The starting design was a 63-residue minibinder that laid two helices against a SLOG family protein from Paenibacillus. All structures and shifts in binding described here were computed, and none was checked by experiment.

Target sequence: MIDKTICFTGHRPNKLGGYDENNPIAKYVKEQLNAEILNAILYGGYTRFIAGGALGVDTWAAEEVLYFRDEVGLDITLELFAPFEGQEVKWFEESKKRYFSIMERCNKVVNVCEPGYAAWKMIVRDKAMVDESGLVMAVWNGDLGRSGTGHTVEYAKKMKRDMIIIDPRFYNATITLG

Starting binder: MIREKRIEQLEILAGNYEKMIKKRKSQIKKSGKSSLTRRIYKIRLKRYEKNEKAIRKMIKELR

The predicted pose of the binder on its target:
Amino acid sequence: MIDKTICFTGHRPNKLGGYDENNPIAKYVKEQLNAEILNAILYGGYTRFIAGGALGVDTWAAEEVLYFRDEVGLDITLELFAPFEGQEVKWFEESKKRYFSIMERCNKVVNVCEPGYAAWKMIVRDKAMVDESGLVMAVWNGDLGRSGTGHTVEYAKKMKRDMIIIDPRFYNATITLG
Amino acid sequence: MIREKRIEQLEILAGNYEKMIKKRKSQIKKSGKSSLTRRIYKIRLKRYEKNEKAIRKMIKELR
Repeated sequence: MIDKTICFTGHRPNKLGGYDENNPIAKYVKEQLNAEILNAILYGGYTRFIAGGALGVDTWAAEEVLYFRDEVGLDITLELFAPFEGQEVKWFEESKKRYFSIMERCNKVVNVCEPGYAAWKMIVRDKAMVDESGLVMAVWNGDLGRSGTGHTVEYAKKMKRDMIIIDPRFYNATITLG
Repeated sequence: MIREKRIEQLEILAGNYEKMIKKRKSQIKKSGKSSLTRRIYKIRLKRYEKNEKAIRKMIKELR
């Protein structure tokens, strides 16, 4: 059911405080993902979640969904839309293990494109996720056109999907935003 | 699925929401009256409070 489906998009770790996830930006983003996912389930009636499997937000969101499904016991599903089989082959071993754990635990894996790296395959995967979803939950700093996240948000607007935007710049209340 | 284990997980989650609510209330108090940042934190706080209330209701119903 598209109207009960959420897909995730968001920045990679380099835009979220780096690969050490104990940083305050990553902690804030994870806190917001927890709260928005739970709210969507309890008050929005969302039951189907789609993640892209990339490092960063995709991984964190998938892990939150699996936490709510497996530890809290909510009646929800996770699907993994990879751009192609083998997207992880050049990742560090810890990142690969994390990805394989999500693949093994999720309800469904879709390899959207044929194997082999190409940047356009990430775009095709992102569009496929939006096409299957009624709401896009995006971790995005508002920077149009400079990232895959910005392209996905623009596509979701064109397709008139509901959106929840988590802006990582709000990790600190004292930060001045222009 | 063991009901007692679900209650335990829900109690942990509710406690985390209590901590997040307290922290965000303190940040709103300390931040002065900046309209944009304060409004965003108030929206977050509202979500946390709804979520905590629902979690505690689920605990009651499981007991």

The binder's first helix ran from the target's Val72 and Gly73, where Arg6 rested, to the target's Glu31, which paired with Arg24. From the second helix, Arg44, Arg47, Tyr48 and Asn51 faced the target helix spanning Tyr28 to Tyr43. The binder's Leu36, Ile40 and Tyr41 met a target loop around Phe170.

## Mutant 1: position 6

Glutamate in place of Arg6 was predicted to weaken binding greatly. The arginine had rested on target Val72 and Gly73, but the mutant could not be placed reliably. The new negative charge may have been repelled by the target's nearby Asp70 and Glu71.

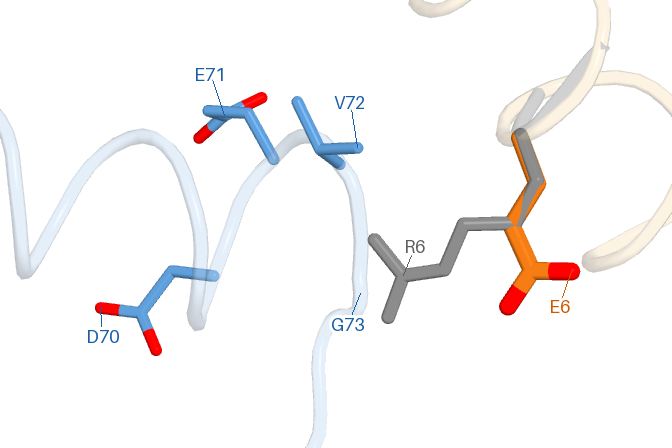
Glutamate (orange) in place of Arg6 (gray), overlaid on the earlier pose, with target residues Asp70 to Gly73 in blue. The close-ups each come from a single predicted structure, whose polar contacts are dashed; the description keeps to bonds found in a majority of the models.

## Mutant 2: positions 10 and 54

Tyrosine in place of Leu10, with lysine in place of Ala54, gave a large predicted loss. Leu10 had grazed target Val72, and Ala54 had sat against target Tyr43. Either larger side chain might have crowded the interface, but no trustworthy pose emerged to show this.

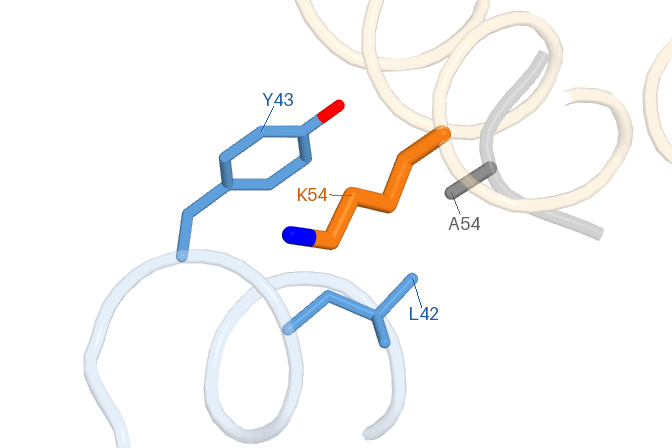
Lysine in place of Ala54, with target Leu42 and Tyr43.

## Mutant 3: positions 5 and 48

Arginine in place of both Lys5 and Tyr48 was disfavored by the calculation. Arg5 gained a salt bridge to target Glu71. Arg48 kept the tyrosine's contacts with target Gln32 and Ala35 but not with Glu31, which also lost its salt bridge to binder Arg24. Disruption at the center may have outweighed the gain at the edge.

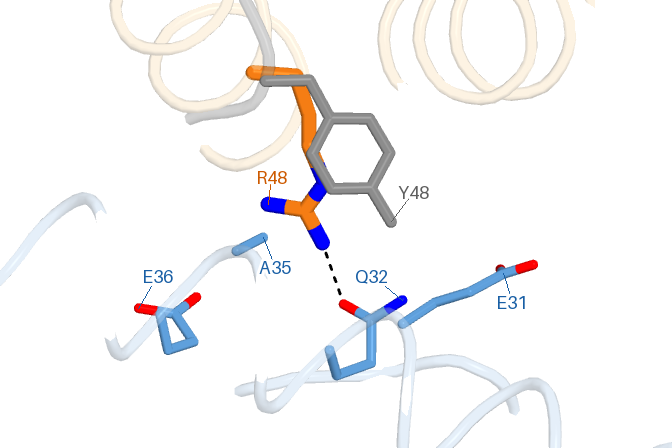
Arginine in place of Tyr48, with target Glu31, Gln32, Ala35 and Glu36.

## Mutant 4: position 51

With aspartate in place of Asn51, the design was predicted to bind far worse. The asparagine had hydrogen-bonded to target Asn39 and the backbone of target Ala35. Aspartate has nearly the same shape but cannot donate to a backbone carbonyl, and its charge is costly to bury. That may be why the mutant had no dependable pose.

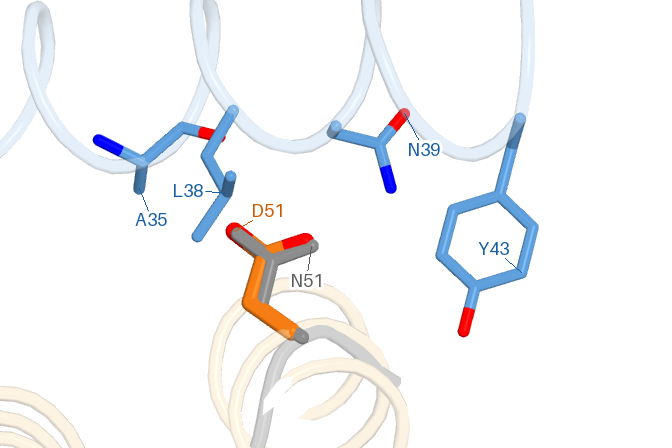
Aspartate in place of Asn51, overlaid on the earlier pose, with target Ala35, Leu38 and Asn39.

## Mutant 5: position 48

Aspartate in place of Tyr48 was strongly disfavored by the calculation. No convincing complex was found. The change removed the ring lying on target Glu31 and Ala35, along with the hydroxyl reaching Glu31 and Gln32, and presumably left a short acid facing an already acidic surface.

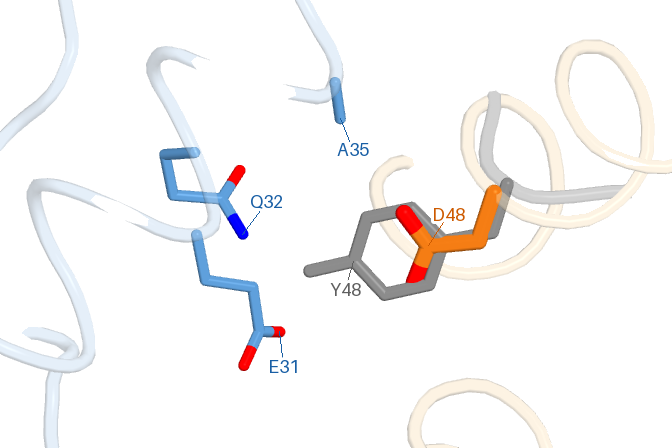
Aspartate in place of Tyr48, overlaid on the earlier pose, with target Glu31, Gln32 and Ala35.

## Mutant 6: positions 6 and 50

Glutamine in place of both Arg6 and Lys50 was predicted to strengthen binding, and this became the working design. Gln6 hydrogen-bonded to the backbone of target Val72, and binder Leu10 settled against that valine. Gln50 kept the lysine's contacts with target Tyr43 and added a hydrogen bond to target Asn39. Either amide, or both, could have been responsible.

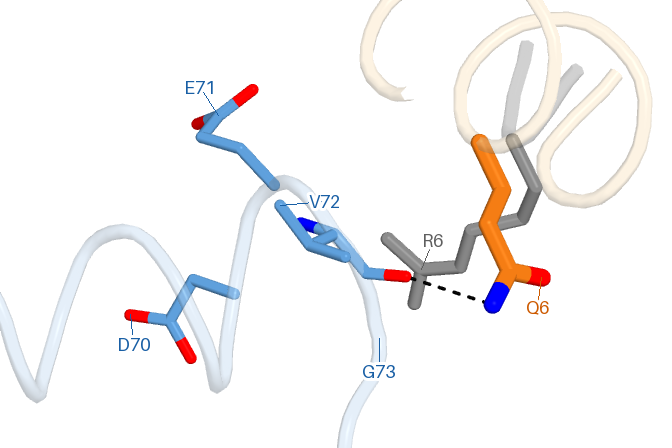
Glutamine in place of Arg6, with target Asp70 to Gly73.

## Mutant 7: position 47

Glutamine in place of Arg47 brought a predicted gain and was carried forward. A salt bridge to target Glu36 became a hydrogen bond, and the shorter side chain lay against target Ala35. Farther away, binder Gln27, Thr37 and Tyr41 made new contacts with the target's Phe170 loop, although hydrogen bonds to target Glu31 and Asn39 lapsed. The smaller residue perhaps let the binder seat better against that loop.

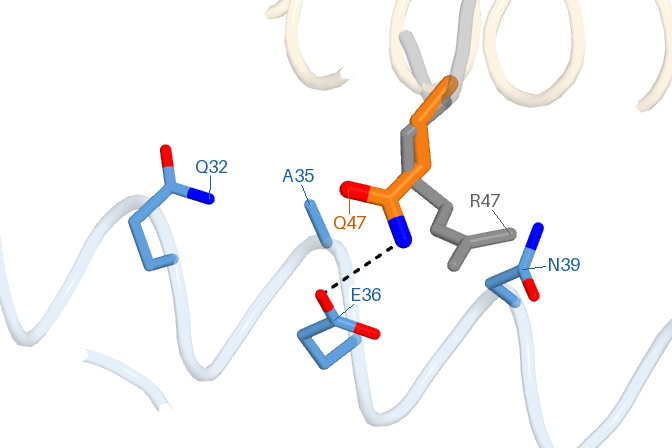
Glutamine in place of Arg47, with target Gln32, Ala35, Glu36 and Asn39.

## Mutant 8: positions 17 and 41

Phenylalanine in place of Tyr17 and arginine in place of Tyr41 together produced a large predicted loss. Phe17 preserved the ring's packing but lacked the hydroxyl that bonded to target Asn34. Arg41 merely brushed target Thr174, whereas the tyrosine had hydrogen-bonded to the target backbone at Phe170, Asn172 and Ala173. Binder Gln27 also left that loop. More contacts were lost around position 41, but the two effects were not separated.

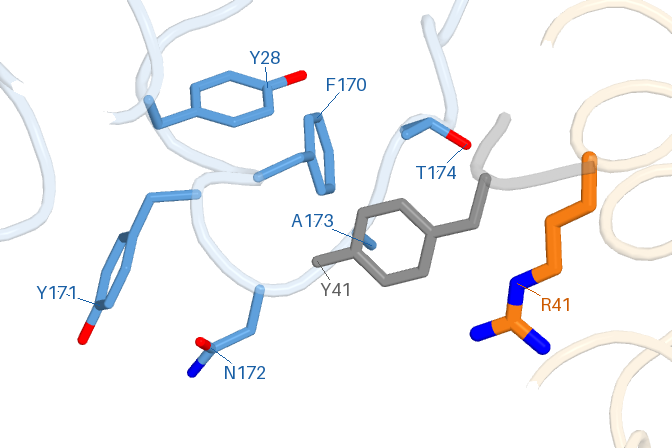
Arginine in place of Tyr41, with target Tyr28 and Phe170 to Thr174.

## Mutant 9: positions 31 and 58

The mutant with glutamate in place of Ser31 and phenylalanine in place of Met58 was predicted to bind worse. From the binder's connecting loop, the glutamate reached target Ala173, but binder Gln27 and Thr37 lost hydrogen bonds to the nearby target backbone. Phe58 gave up the methionine's packing against target Leu42. Either site could have accounted for the loss.

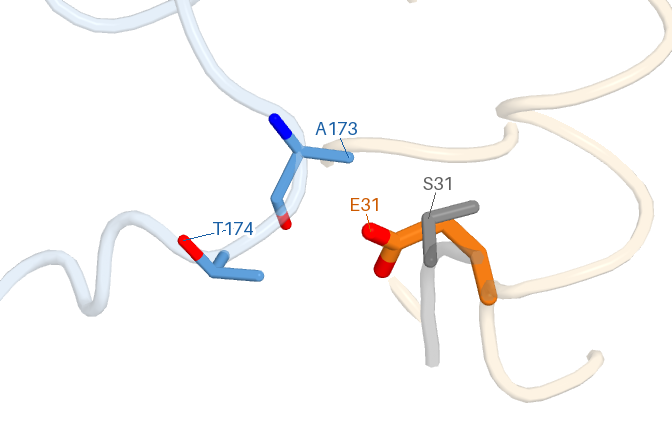
Glutamate in place of Ser31, with target Ala173 and Thr174.

## Mutant 10: positions 54 and 58

Leucine in place of Ala54, with phenylalanine in place of Met58, was predicted to weaken binding sharply. Both new side chains touched target Leu42, with the leucine also on Tyr43 and the ring on Leu74. However, the binder shifted, parting its Arg24 from target Tyr28 and its Gln27 from the Phe170 loop. Bulk at one end seemed to cost contacts at the other.

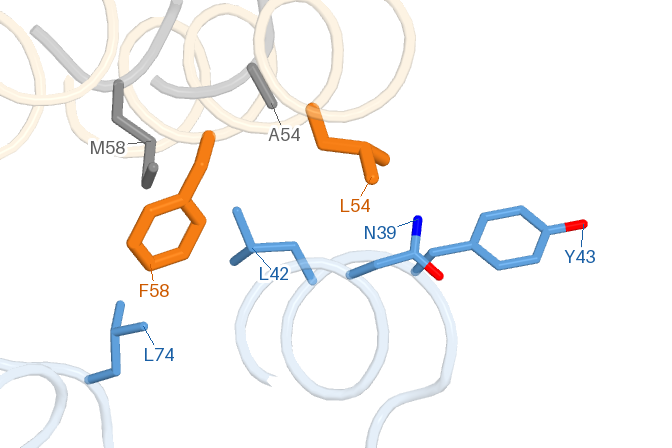
Leucine in place of Ala54 and phenylalanine in place of Met58, with target Leu42, Tyr43 and Leu74.

## Mutant 11: position 32

Arginine in place of Gly32 left predicted binding about the same and was not kept. Neither residue made lasting contact with the target from this spot in the binder's loop.

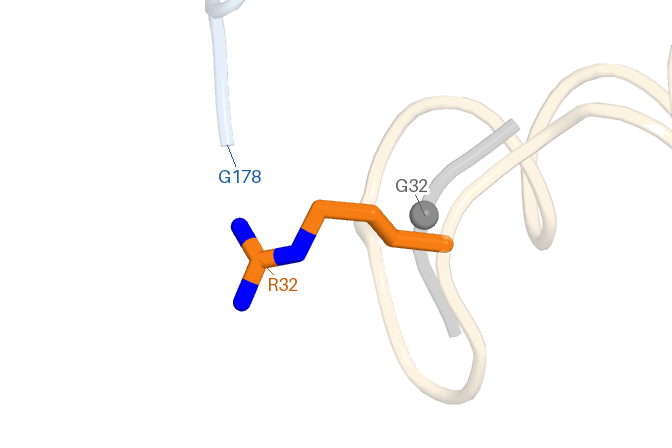
Arginine in place of Gly32, with target Gly178.

## Mutant 12: position 44

Glutamine in place of Arg44 was favored by the calculation and joined the working design. By this stage the arginine had formed a salt bridge with target Glu36. Glutamine traded that for a hydrogen bond to target Tyr28 while staying against target Gln32. As at position 47, a compact amide apparently fitted better than a long cation, despite the neighboring acid.

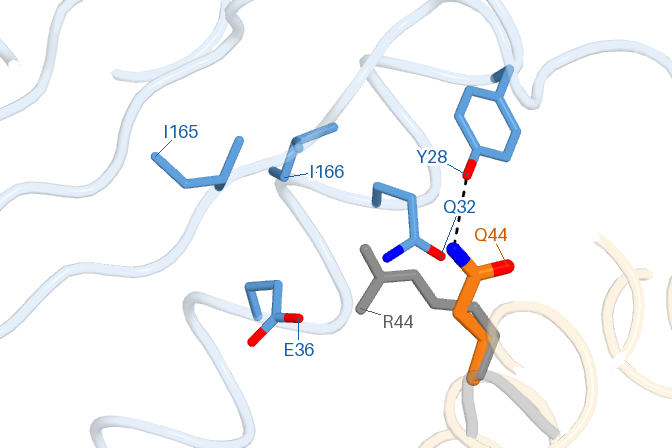
Glutamine in place of Arg44, with target Tyr28, Gln32 and Glu36.

## Mutant 13: positions 1 and 41

Proline in place of Met1, combined with alanine in place of Tyr41, gave a predicted loss. Pro1 dropped the methionine's contact with target Gly73. Alanine replaced none of the tyrosine's packing or hydrogen bonds on the target's Phe170 loop, and binder Thr37 came away from Phe170 too.

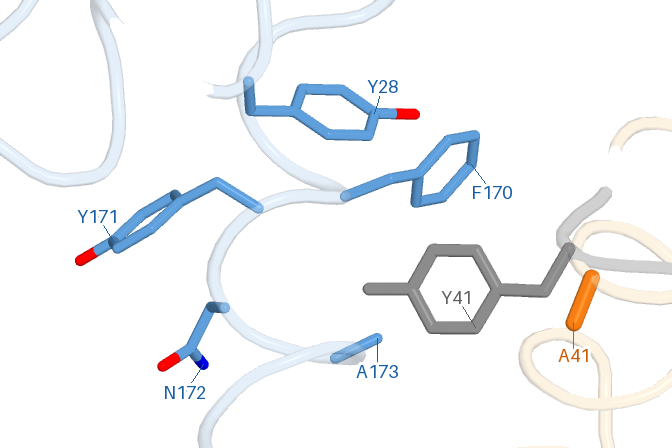
Alanine in place of Tyr41, with target Tyr28 and Phe170 to Ala173.

## Mutant 14: position 36

Glutamate in place of Leu36 made no clear difference to predicted binding, so leucine stayed. The glutamate still leaned on target Phe170, probably through its methylene groups, while contacts elsewhere were both gained and lost.

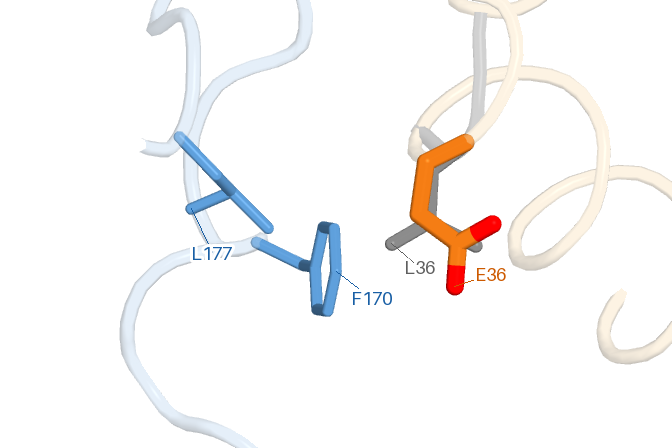
Glutamate in place of Leu36, with target Phe170 and Leu177.

## Mutant 15: position 40

Valine in place of Ile40 was essentially neutral in the calculation and was not adopted. Both branched side chains reached target Phe170, suggesting that isoleucine's extra carbon added little.

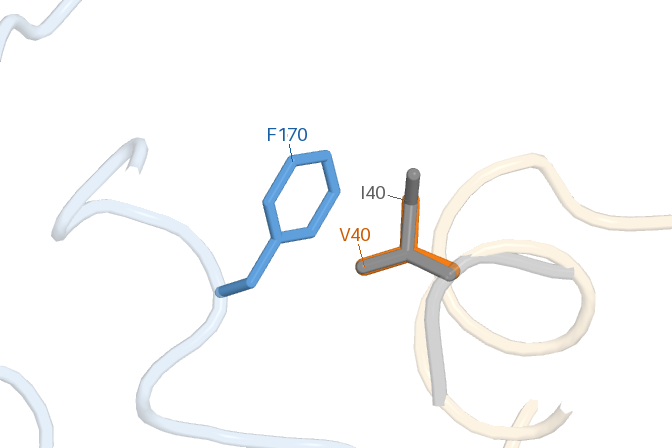
Valine in place of Ile40, with target Phe170.

## Mutant 16: position 1

With only proline in place of Met1, the mutant was predicted to bind about as well as the working design, which was retained. The contact with target Gly73 again disappeared, evidently at little cost. This pointed to the removal of binder Tyr41 as the cause of the loss in mutant 13.

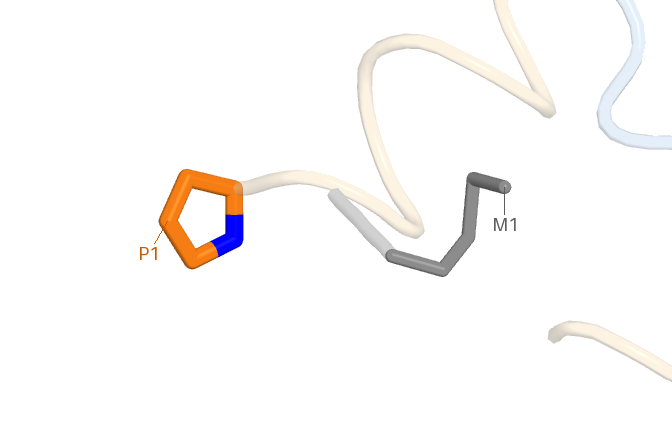
Proline in place of Met1, with the earlier binder overlaid on the new pose and no target residue near enough to draw.

## Mutant 17: positions 1 and 9

Proline in place of Met1 plus alanine in place of Gln9 left the prediction roughly unchanged, and neither was kept. Ala9 still lay against target Glu71, so the glutamine's amide appeared dispensable.

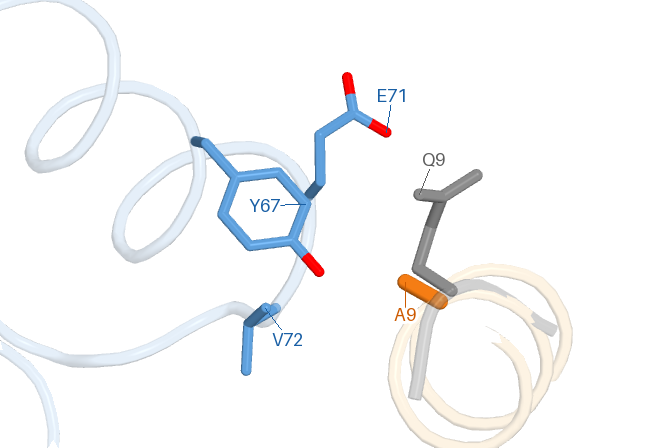
Alanine in place of Gln9, with target Tyr67, Glu71 and Val72.

## Mutant 18: positions 44 and 51

Histidine in place of both Gln44 and Asn51 gave neither a clear predicted gain nor a loss, and the working design stood. His44 lay against target Tyr28 and hydrogen-bonded to target Gln32. His51 lacked the backbone bond to target Ala35 but fitted against Ala35, Leu38 and Asn39. Unless one change masked the other, that bond was replaceable, and aspartate's charge was the likelier problem in mutant 4.

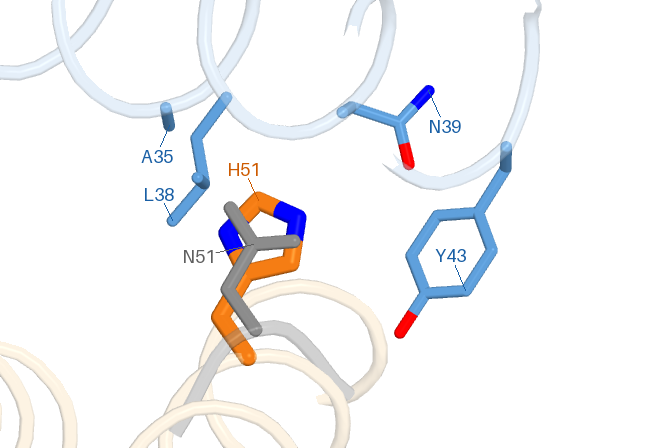
Histidine in place of Asn51, with target Ala35, Leu38, Asn39 and Tyr43.

## The final design

The best design overall was mutant 12, with glutamine in place of Arg6, Arg44, Arg47 and Lys50. It was predicted to bind far better than the start, and its interface was modelled with confidence.

Final binder: MIREKQIEQLEILAGNYEKMIKKRKSQIKKSGKSSLTRRIYKIQLKQYEQNEKAIRKMIKELR

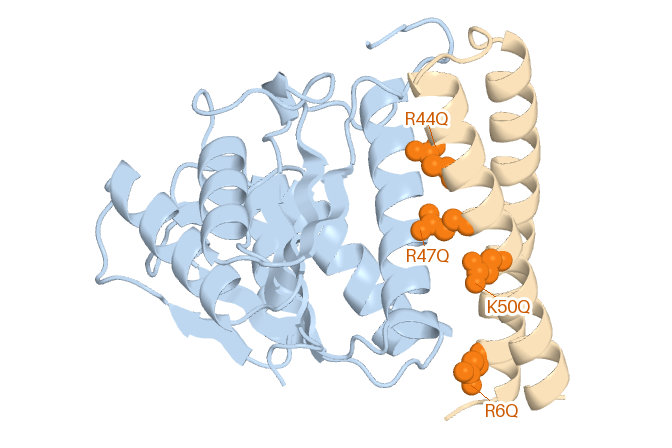
The final complex, with the target pale blue, the binder pale orange and the changed side chains as orange spheres.

## What the target wanted

Along the target helix from Tyr28 to Tyr43, the predictions favored neutral polar side chains that could both pack and hydrogen-bond: glutamine at binder positions 44 and 47, tyrosine at 48 and asparagine at 51, with histidines tolerated together at 44 and 51. Glutamines at 6 and 50 were favored as a pair. At the target's Phe170 loop, the calculation preferred binder Tyr41, whose ring and hydroxyl engaged both side chains and backbone. Binder positions 1, 9, 32, 36 and 40 accepted the changes tried.

The predictions argued against acids at binder positions 6, 48 and 51, against removing Tyr41 and, from paired changes only, against added bulk at 10, 54 and 58. Nor did the acidic surface simply call for positive charge: at positions 44 and 47, glutamine was favored even over an arginine that made a salt bridge.